# A nanobody against an XRE family regulator: strand, hydrophobic patch and charged rim

A single leucine stands out on this target, an XRE family transcriptional regulator from Hyphomicrobium sulfonivorans. It projects from a strand and meets the framework, CDR2 and CDR3 of the starting nanobody all at once. The structures described here, and every effect on binding, come from computation rather than experiment.

Target sequence: MLSQIENGQSVPTILLLKRVADALDVQLSALIAPPEPRRTVVLTRKNATVLSSAGGSFTLRSLLPEHNVMSADIFEGSIAVDHAEVLPSRAEATAESVVIVRGRAELTVGDDSAPILLEEGDAAYVVETDSPRSLRNVFNGETHFYLVRARAANL

Starting nanobody: QVQLQESGGGLVQAGDSLRLSCAASGRVSSDLLIGWFRQAPGKEREFVAASRTTEWYVDSVKGRFTISRNNAKNTVYLQMNSLKPEDTAVYYCVAIWDWDYGSVLRSGGYDYWGQGTQVTVSS

Predicted structure:
């Protein structure tokens, strides 16, 4: 059953828009709805999406809303005592920054590199996006950090 | 390409367990990250769990759900224990080759989707 208003002047236009929506495989509402205004979004700890490893030894809380326009990801993370996490590598170049907020960690970049000690307040900026990387907690409590990952710019 | 087929959904009571399966076929290997999203009625799709060499979970299911993988069969399982009514959703198997933490969490970060299997948890 058609649920549209019976108005001879508007019916052909709506049908044309429906055919365009079908051809593009999108909903009709996407073609006729006004753009939503961009607004400030607050992400609280209570409502954040948290990615956890098995056992909970490594967690990342997203600091960006799911529907955002940034070409980066920002996380607040934690590493349990005596845990090391291997960070995923991507074929597409990315850059990352790790900032220690509480505790101490060792960052290893590449298979043969000596660990880099990061104390509270220290940051590491890494552009070796296809090398293995790991972050190891060397503090006698949880280590907390921020992780920013972005697509690396071409030279 | 990759095809994903879910199975194991159904109607259960709160506190029950279910095991979902996702069989991957086509051009697949152990390097393919395979996971699960779910969509409750009237809500956006949300990440549940993913597996490749390690396993990740959304915090709300940690300790109750376990993802596991049989690479010889290219099949991923989601063992769901202590089910709650809020776990009621269509569960989708998802997959991607080149992933990071951000792409894992976003529905738009996955190239391959199954048809979905309904899980209903009654109180």

Residues are numbered sequentially along each chain, not by an antibody convention. The leucine is the target's Leu51. The nanobody's CDR2 pairs with the backbone around it, while CDR3 covers a neighbouring hydrophobic patch and reaches a charged rim that includes the target's Asp73 and Arg90.

Every change is made in the nanobody, and each design is built on and compared with the current lead, initially the starting sequence. Changes carry forward only when their design takes the lead.

## The rim and the paired strand

The first design combines Asp100Glu and Ser107His in CDR3, and its predicted binding is, in short, much worse. Glu100 keeps the salt bridge to the target's Arg90 and remains near the like charge of Asp73, but no longer lies snugly against the arginine. His107 hydrogen-bonds to the target's Glu66, which the serine only grazed. The nanobody's Tyr101 also loses the target's Leu147. The longer acid may fit poorly, though either change could be responsible.

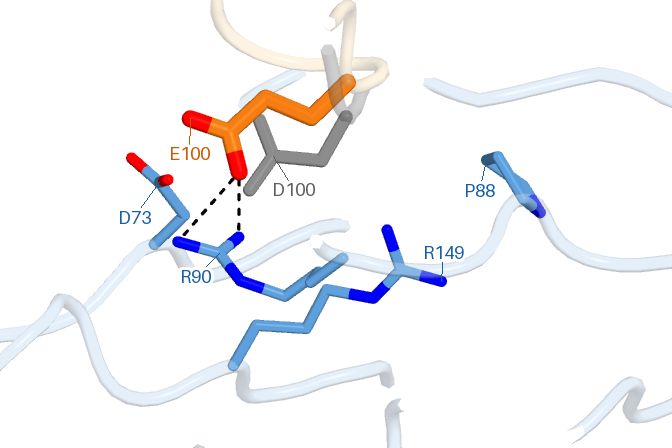
Asp100Glu near the target's Asp73, Pro88, Arg90 and Arg149, with the old side chain in gray, the new one in orange and target residues in blue. Each close-up shows one of several predicted models, with close polar atoms joined by dashes; the text goes by what most predictions agree on, which may be fewer bonds.

For the design carrying Tyr57Ala in CDR2, predicted association is strongly disfavored relative to the current lead. The backbone hydrogen bond to the target's Ser52 survives, but the ring's contact with Ala54 disappears. The nanobody's Tyr101 leaves the target's Leu51, and its Val104 moves in. Backbone pairing alone seems insufficient here, and the ring may help seat the nanobody.

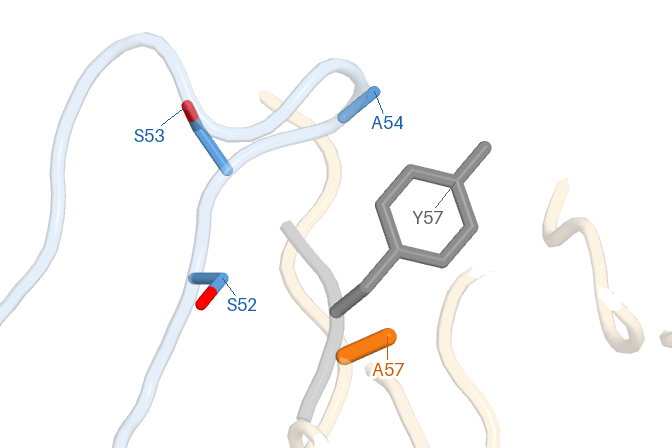
Tyr57Ala beside the target's Ser52, Ser53 and Ala54.

At the same position, Tyr57Asp is expected to weaken binding greatly. Again the backbone bond holds and the Ala54 contact goes. The nanobody's Val58 gains the target's Thr49, but hydrogen bonds from its Glu55 to Ala54 and its Asp59 to Ser52 are lost, as is the contact of Tyr101 with Leu147. Since a small nonpolar group and an acid both fare badly, the missing ring is the likeliest common cause.

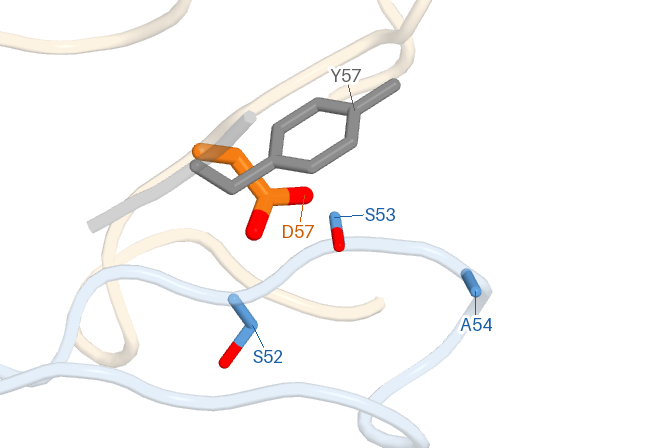
Tyr57Asp with the target's Ser52, Ser53 and Ala54.

## The hydrophobic patch and its borders

Once Leu105Asp is introduced in CDR3, the modelled interaction weakens sharply. The leucine rests against the target's Leu51, whereas the aspartate design yields no reliable docked arrangement, so its contacts cannot be read. Pressing a carboxylate against a hydrocarbon surface costs hydration without supplying a partner, which plausibly accounts for the loss.

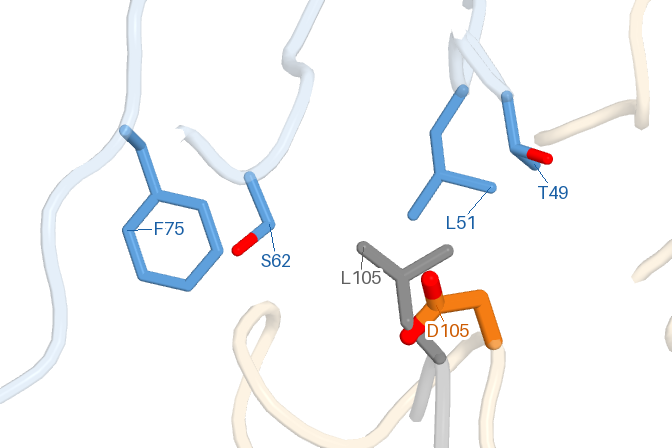
Leu105Asp among the target's Thr49, Leu51, Ser62 and Phe75.

Together, Asp98Met and Tyr101Ile in CDR3 are predicted to hurt binding badly. In the lead, Asp98 forms a salt bridge with the target's Arg90, and Tyr101 nestles among Leu51, Phe58, Leu60, Phe75, Leu87, Pro88 and Leu147. The new design has no dependable placement on the target. It gives up both a charge pair and a broad aromatic surface, and their shares of the loss cannot be separated.

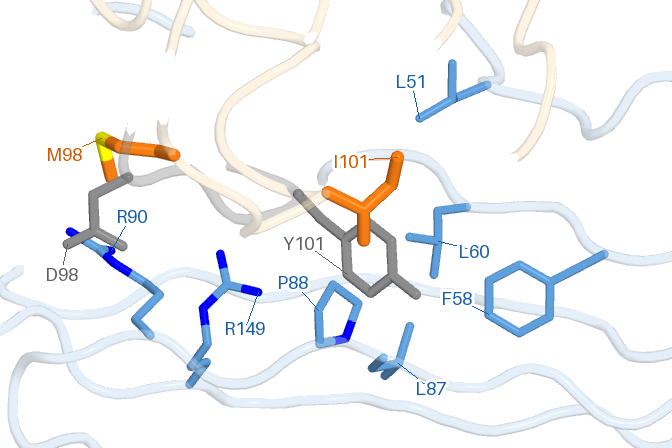
Tyr101Ile and Asp98Met, with target residues including Leu51, Phe58, Leu60, Pro88 and Arg90.

Set against the current lead, the CDR2 variant Asp59Gly is about equal in computed binding and is not carried forward. Glycine gives up the aspartate's close fit against the target's Val50 and its hydrogen bond to Ser52, yet preserves the backbone bond to Val50. The nanobody's Val104 also gains Leu51. At this position the main chain appears to matter more than the side chain.

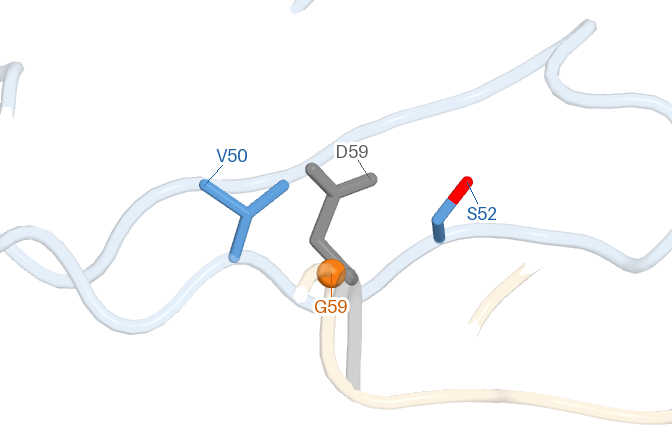
Asp59Gly next to the target's Val50 and Ser52.

For Leu105Pro, the predicted verdict is much worse. Proline still touches the target's Leu51, as does the nanobody's Val104 now, but Tyr101 loses that contact and Asp59 loses its hydrogen bonds to the target's Val50 and Ser52. Proline restricts the backbone and lacks an amide hydrogen, so it may distort CDR3. Taken with the aspartate result, this suggests that position 105 needs both nonpolar bulk and a suitable shape.

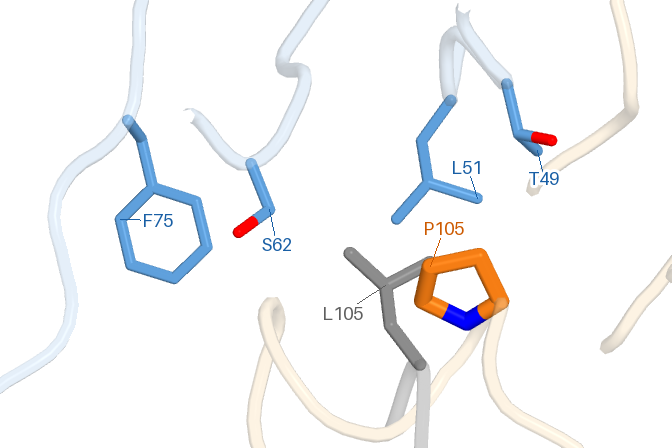
Leu105Pro near the target's Thr49, Leu51, Ser62 and Phe75.

## CDR3 along the acidic edge

With Gly102Arg and Ser107Asn, predicted association falls far below that of the current lead. The glycine lies lightly against the target's Asp73 and Phe75, and the serine brushes Glu66. After the changes, the model cannot place the nanobody with confidence. An arginine might seem suited to an acidic neighbour, but there may be no room for it, and the asparagine's part is unknown.

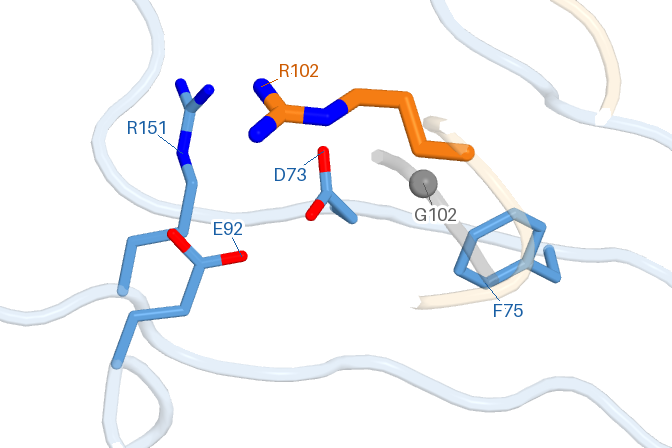
Gly102Arg with the target's Asp73, Phe75, Glu92 and Arg151.

Further along CDR3, Gly109Ser is expected to strengthen binding, and this design becomes the current lead. Neither glycine nor serine makes a lasting contact with the target. Instead, the nanobody's Val104 settles against the target's Leu51 and its Leu105 reaches Thr49. Serine allows fewer backbone conformations and may steady the loop. The Val104 contact also appears in much poorer designs, so it is unlikely to explain the gain alone.

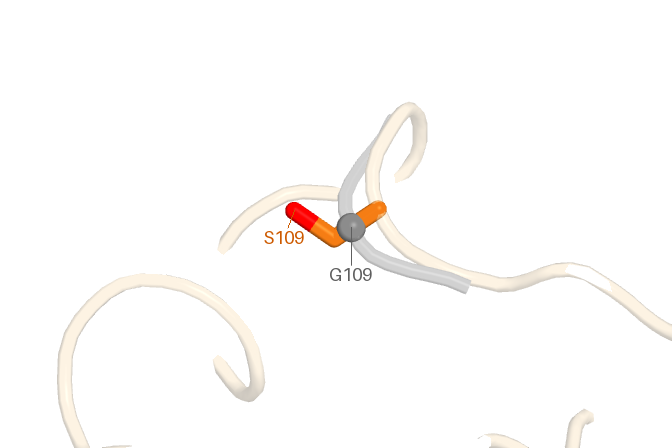
Gly109Ser, with no target residue close enough to be drawn.

Once Ser107Gln is added, the modelled interaction persists at about the same strength, and the lead keeps its serine. In this lead, Ser107 hydrogen-bonds to the target's Glu66, with the backbone also taking part. Glutamine only skims that residue, and the nanobody's Tyr101 loses the target's Leu87. The bonds to Glu66 therefore seem to contribute little.

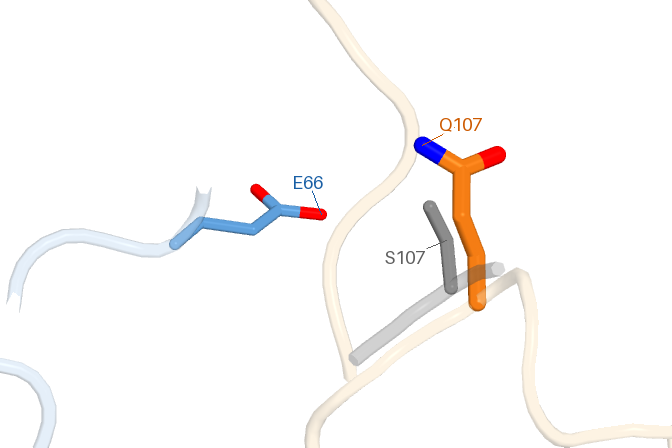
Ser107Gln beside the target's Glu66.

The pair Asp98Val and Arg106Lys is predicted to hurt binding severely. Asp98, which in this lead only grazes the target's Ser89, Arg90 and Ala91, gives way to a valine with no persistent contact. Lys106 retains the arginine's contact with the target's Glu66 and its salt bridge to Asp73. Elsewhere, the nanobody's Tyr101 loses Leu87 and its Leu105 loses Thr49. These modest shifts do not readily explain so large a drop, or show which change causes it.

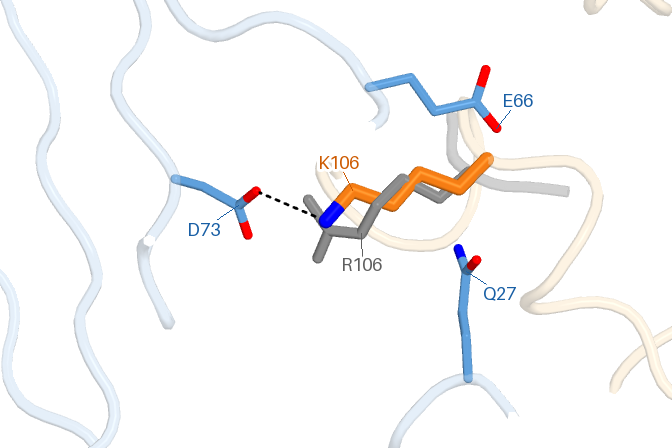
Arg106Lys with the target's Gln27, Glu66 and Asp73.

## Around the target's Leu51

A design with Arg52Ser and Trp56Leu in CDR2 is computed to bind better than the current lead, and both changes carry forward. Position 52 of the nanobody has no stable contact before or after. The tryptophan spreads across the target's Leu51, Ser52, Ser53, Phe58 and Glu85, while the leucine keeps only Leu51.

The nanobody's Glu55 and Tyr57 both let go of the target's Ala54, so that contact cannot be the whole value of the Tyr57 ring. In CDR3, Leu105 shifts from Leu51 to the target's Phe75, and Asp98 gains a hydrogen bond to the backbone of Ala91. A less bulky CDR2 may let CDR3 sit better, although neither change can be credited alone.

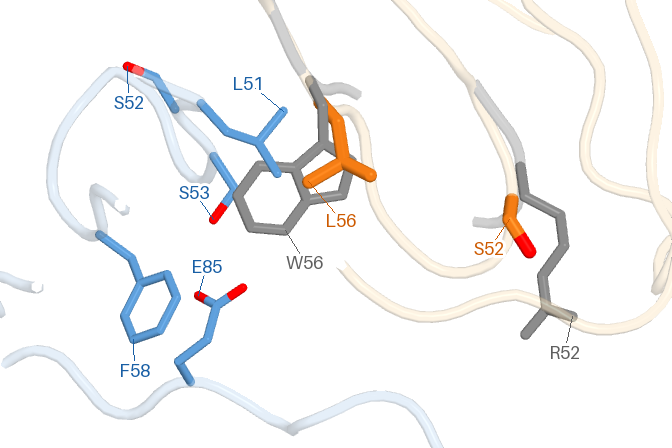
Trp56Leu and Arg52Ser, with the target's Leu51, Ser52, Ser53, Phe58 and Glu85.

The prediction for Tyr101Leu comes down to two words: far worse. Leucine retains the target's Leu60, Phe75 and Pro88 and reaches Arg149, but abandons Leu51, Phe58 and Leu87. The nanobody's Asp98 loses its hold on Arg90 and Ala91, and its Asp100 loses the Arg90 salt bridge. New contacts from its Tyr57, Lys62 and Trp99 do not compensate. An aliphatic side chain appears too small to span this patch, consistent with the earlier isoleucine design.

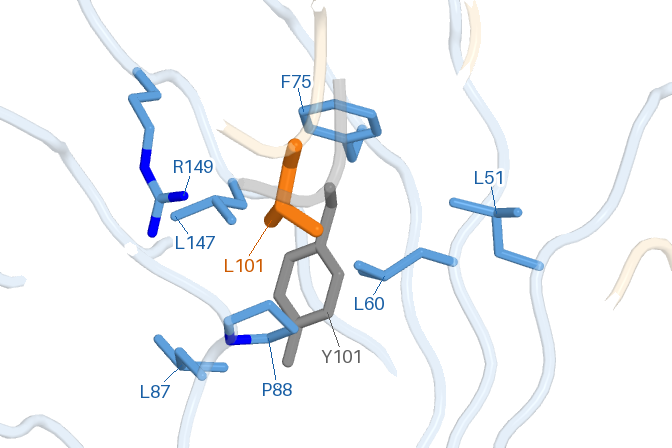
Tyr101Leu among the target's Leu51, Leu60, Phe75, Leu87, Pro88, Leu147 and Arg149.

## The strand's flanks and the rim arginines

For the design carrying Val58Ile in CDR2, predicted association is favored over the current lead, which it replaces. Valine and isoleucine alike make only glancing contact with the target's Thr49 and Val50, so the contacts do not explain the gain. Isoleucine keeps the branching that suits a strand, and its extra carbon may improve local packing.

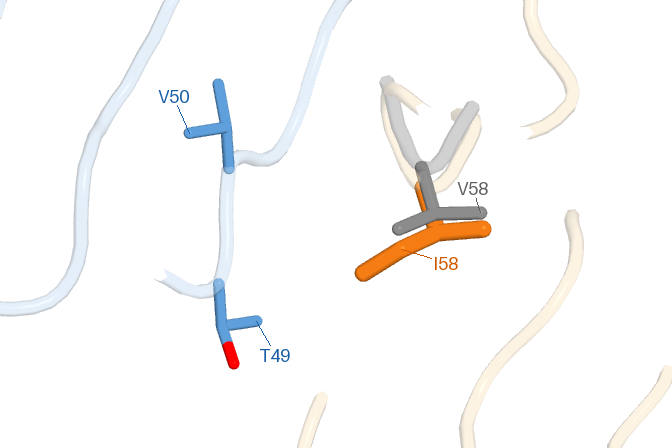
Val58Ile beside the target's Thr49 and Val50.

Combining Asp59Leu with Arg106Gly is expected to weaken binding greatly. Leu59 only brushes the target's Val50 and Ser52, losing the backbone bond that glycine preserved. Gly106 gives up the salt bridge to the target's Asp73 and the contact with Arg151, along with any repulsion from that like charge. The nanobody's Leu105 also leaves Thr49 and Phe75. Strand pairing and charge pairing both suffer, and either could drive the result.

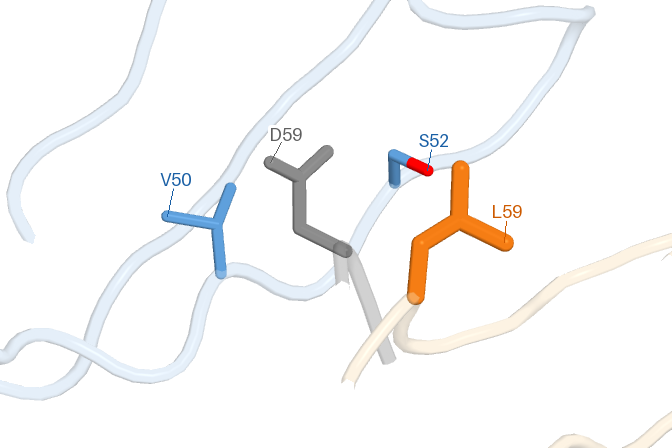
Asp59Leu next to the target's Val50 and Ser52.

With Thr54Ser in CDR2, the modelled interaction is essentially unaltered, and the lead keeps its threonine. That residue just skims the target's Ser53, and serine makes no consistent contact. The nanobody's Tyr57 regains the target's Ala54 and its Lys62 meets Gly56, without apparent benefit. The methyl group at this peripheral position seems dispensable.

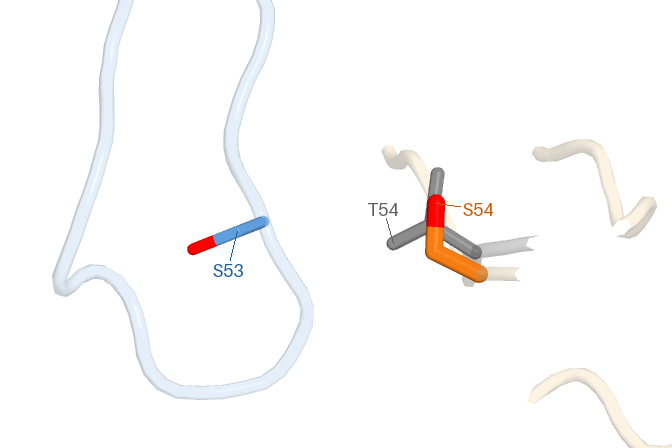
Thr54Ser near the target's Ser53.

The changes Tyr57Asn and Asp100Gln are together predicted to hurt binding heavily. Asn57 keeps the backbone bond to the target's Ser52. Gln100 still touches Arg90 and escapes the like charge of Asp73, but trades salt bridges with Arg90 and Arg149 for a hydrogen bond to Arg149. The nanobody's Asp98 also loses Arg90, and its Leu56 slips from Leu51 to Ser53. New contacts from its Ile58 and Tyr101 do not make up the difference. Both the missing ring and the missing charge are plausible causes.

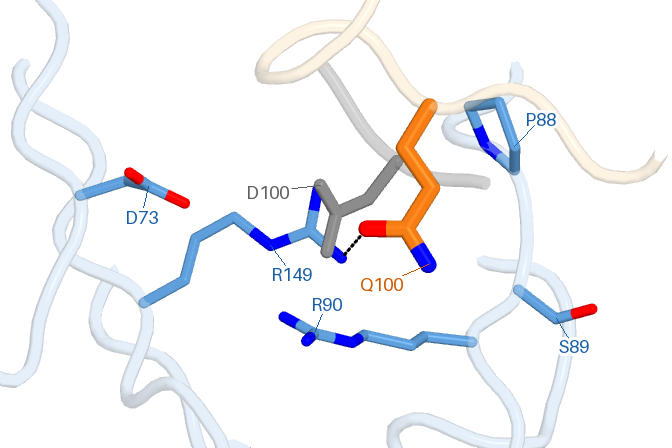
Asp100Gln with the target's Asp73, Pro88, Ser89, Arg90 and Arg149.

## What the target wants from a binder

The best design overall carries Arg52Ser, Trp56Leu, Val58Ile and Gly109Ser. Its interface is modelled with confidence, and it is predicted to bind far better than the starting nanobody.

Final nanobody: QVQLQESGGGLVQAGDSLRLSCAASGRVSSDLLIGWFRQAPGKEREFVAASSTTELYIDSVKGRFTISRNNAKNTVYLQMNSLKPEDTAVYYCVAIWDWDYGSVLRSGSYDYWGQGTQVTVSS

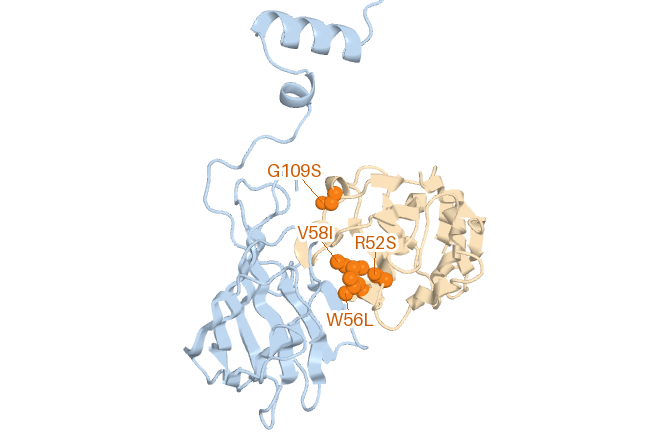
The whole final complex, with the target in pale blue, the nanobody in pale orange and side chains that differ from the start as orange spheres.

The predictions favor a large aromatic side chain at nanobody position 101, spanning the target's patch from Leu51 and Phe58 to Phe75 and Pro88. Nonpolar partners surround it: the nanobody's Phe47 and Leu56 meet Leu51, and its Leu105 meets Thr49 and Phe75. They also favor backbone pairing from positions 57 and 59 to the target's Ser52 and Val50, with tyrosine retained at 57 and the side chain dispensable at 59.

At the rim, the favored arrangement has the nanobody's Asp98 and Asp100 facing the target's Arg90, Asp100 also reaching Arg149, and its Arg106 facing Asp73. This evidence is less direct, because these positions, like Gly102, change only in paired designs.

The predictions argue against small replacements for Tyr57, aliphatic replacements for Tyr101, and an acid or proline at 105. Extra contacts are no guarantee of improvement. The modelled gains come from a design with a slimmer CDR2 and from subtle changes at 58 and 109, positions that hardly meet the target, if at all.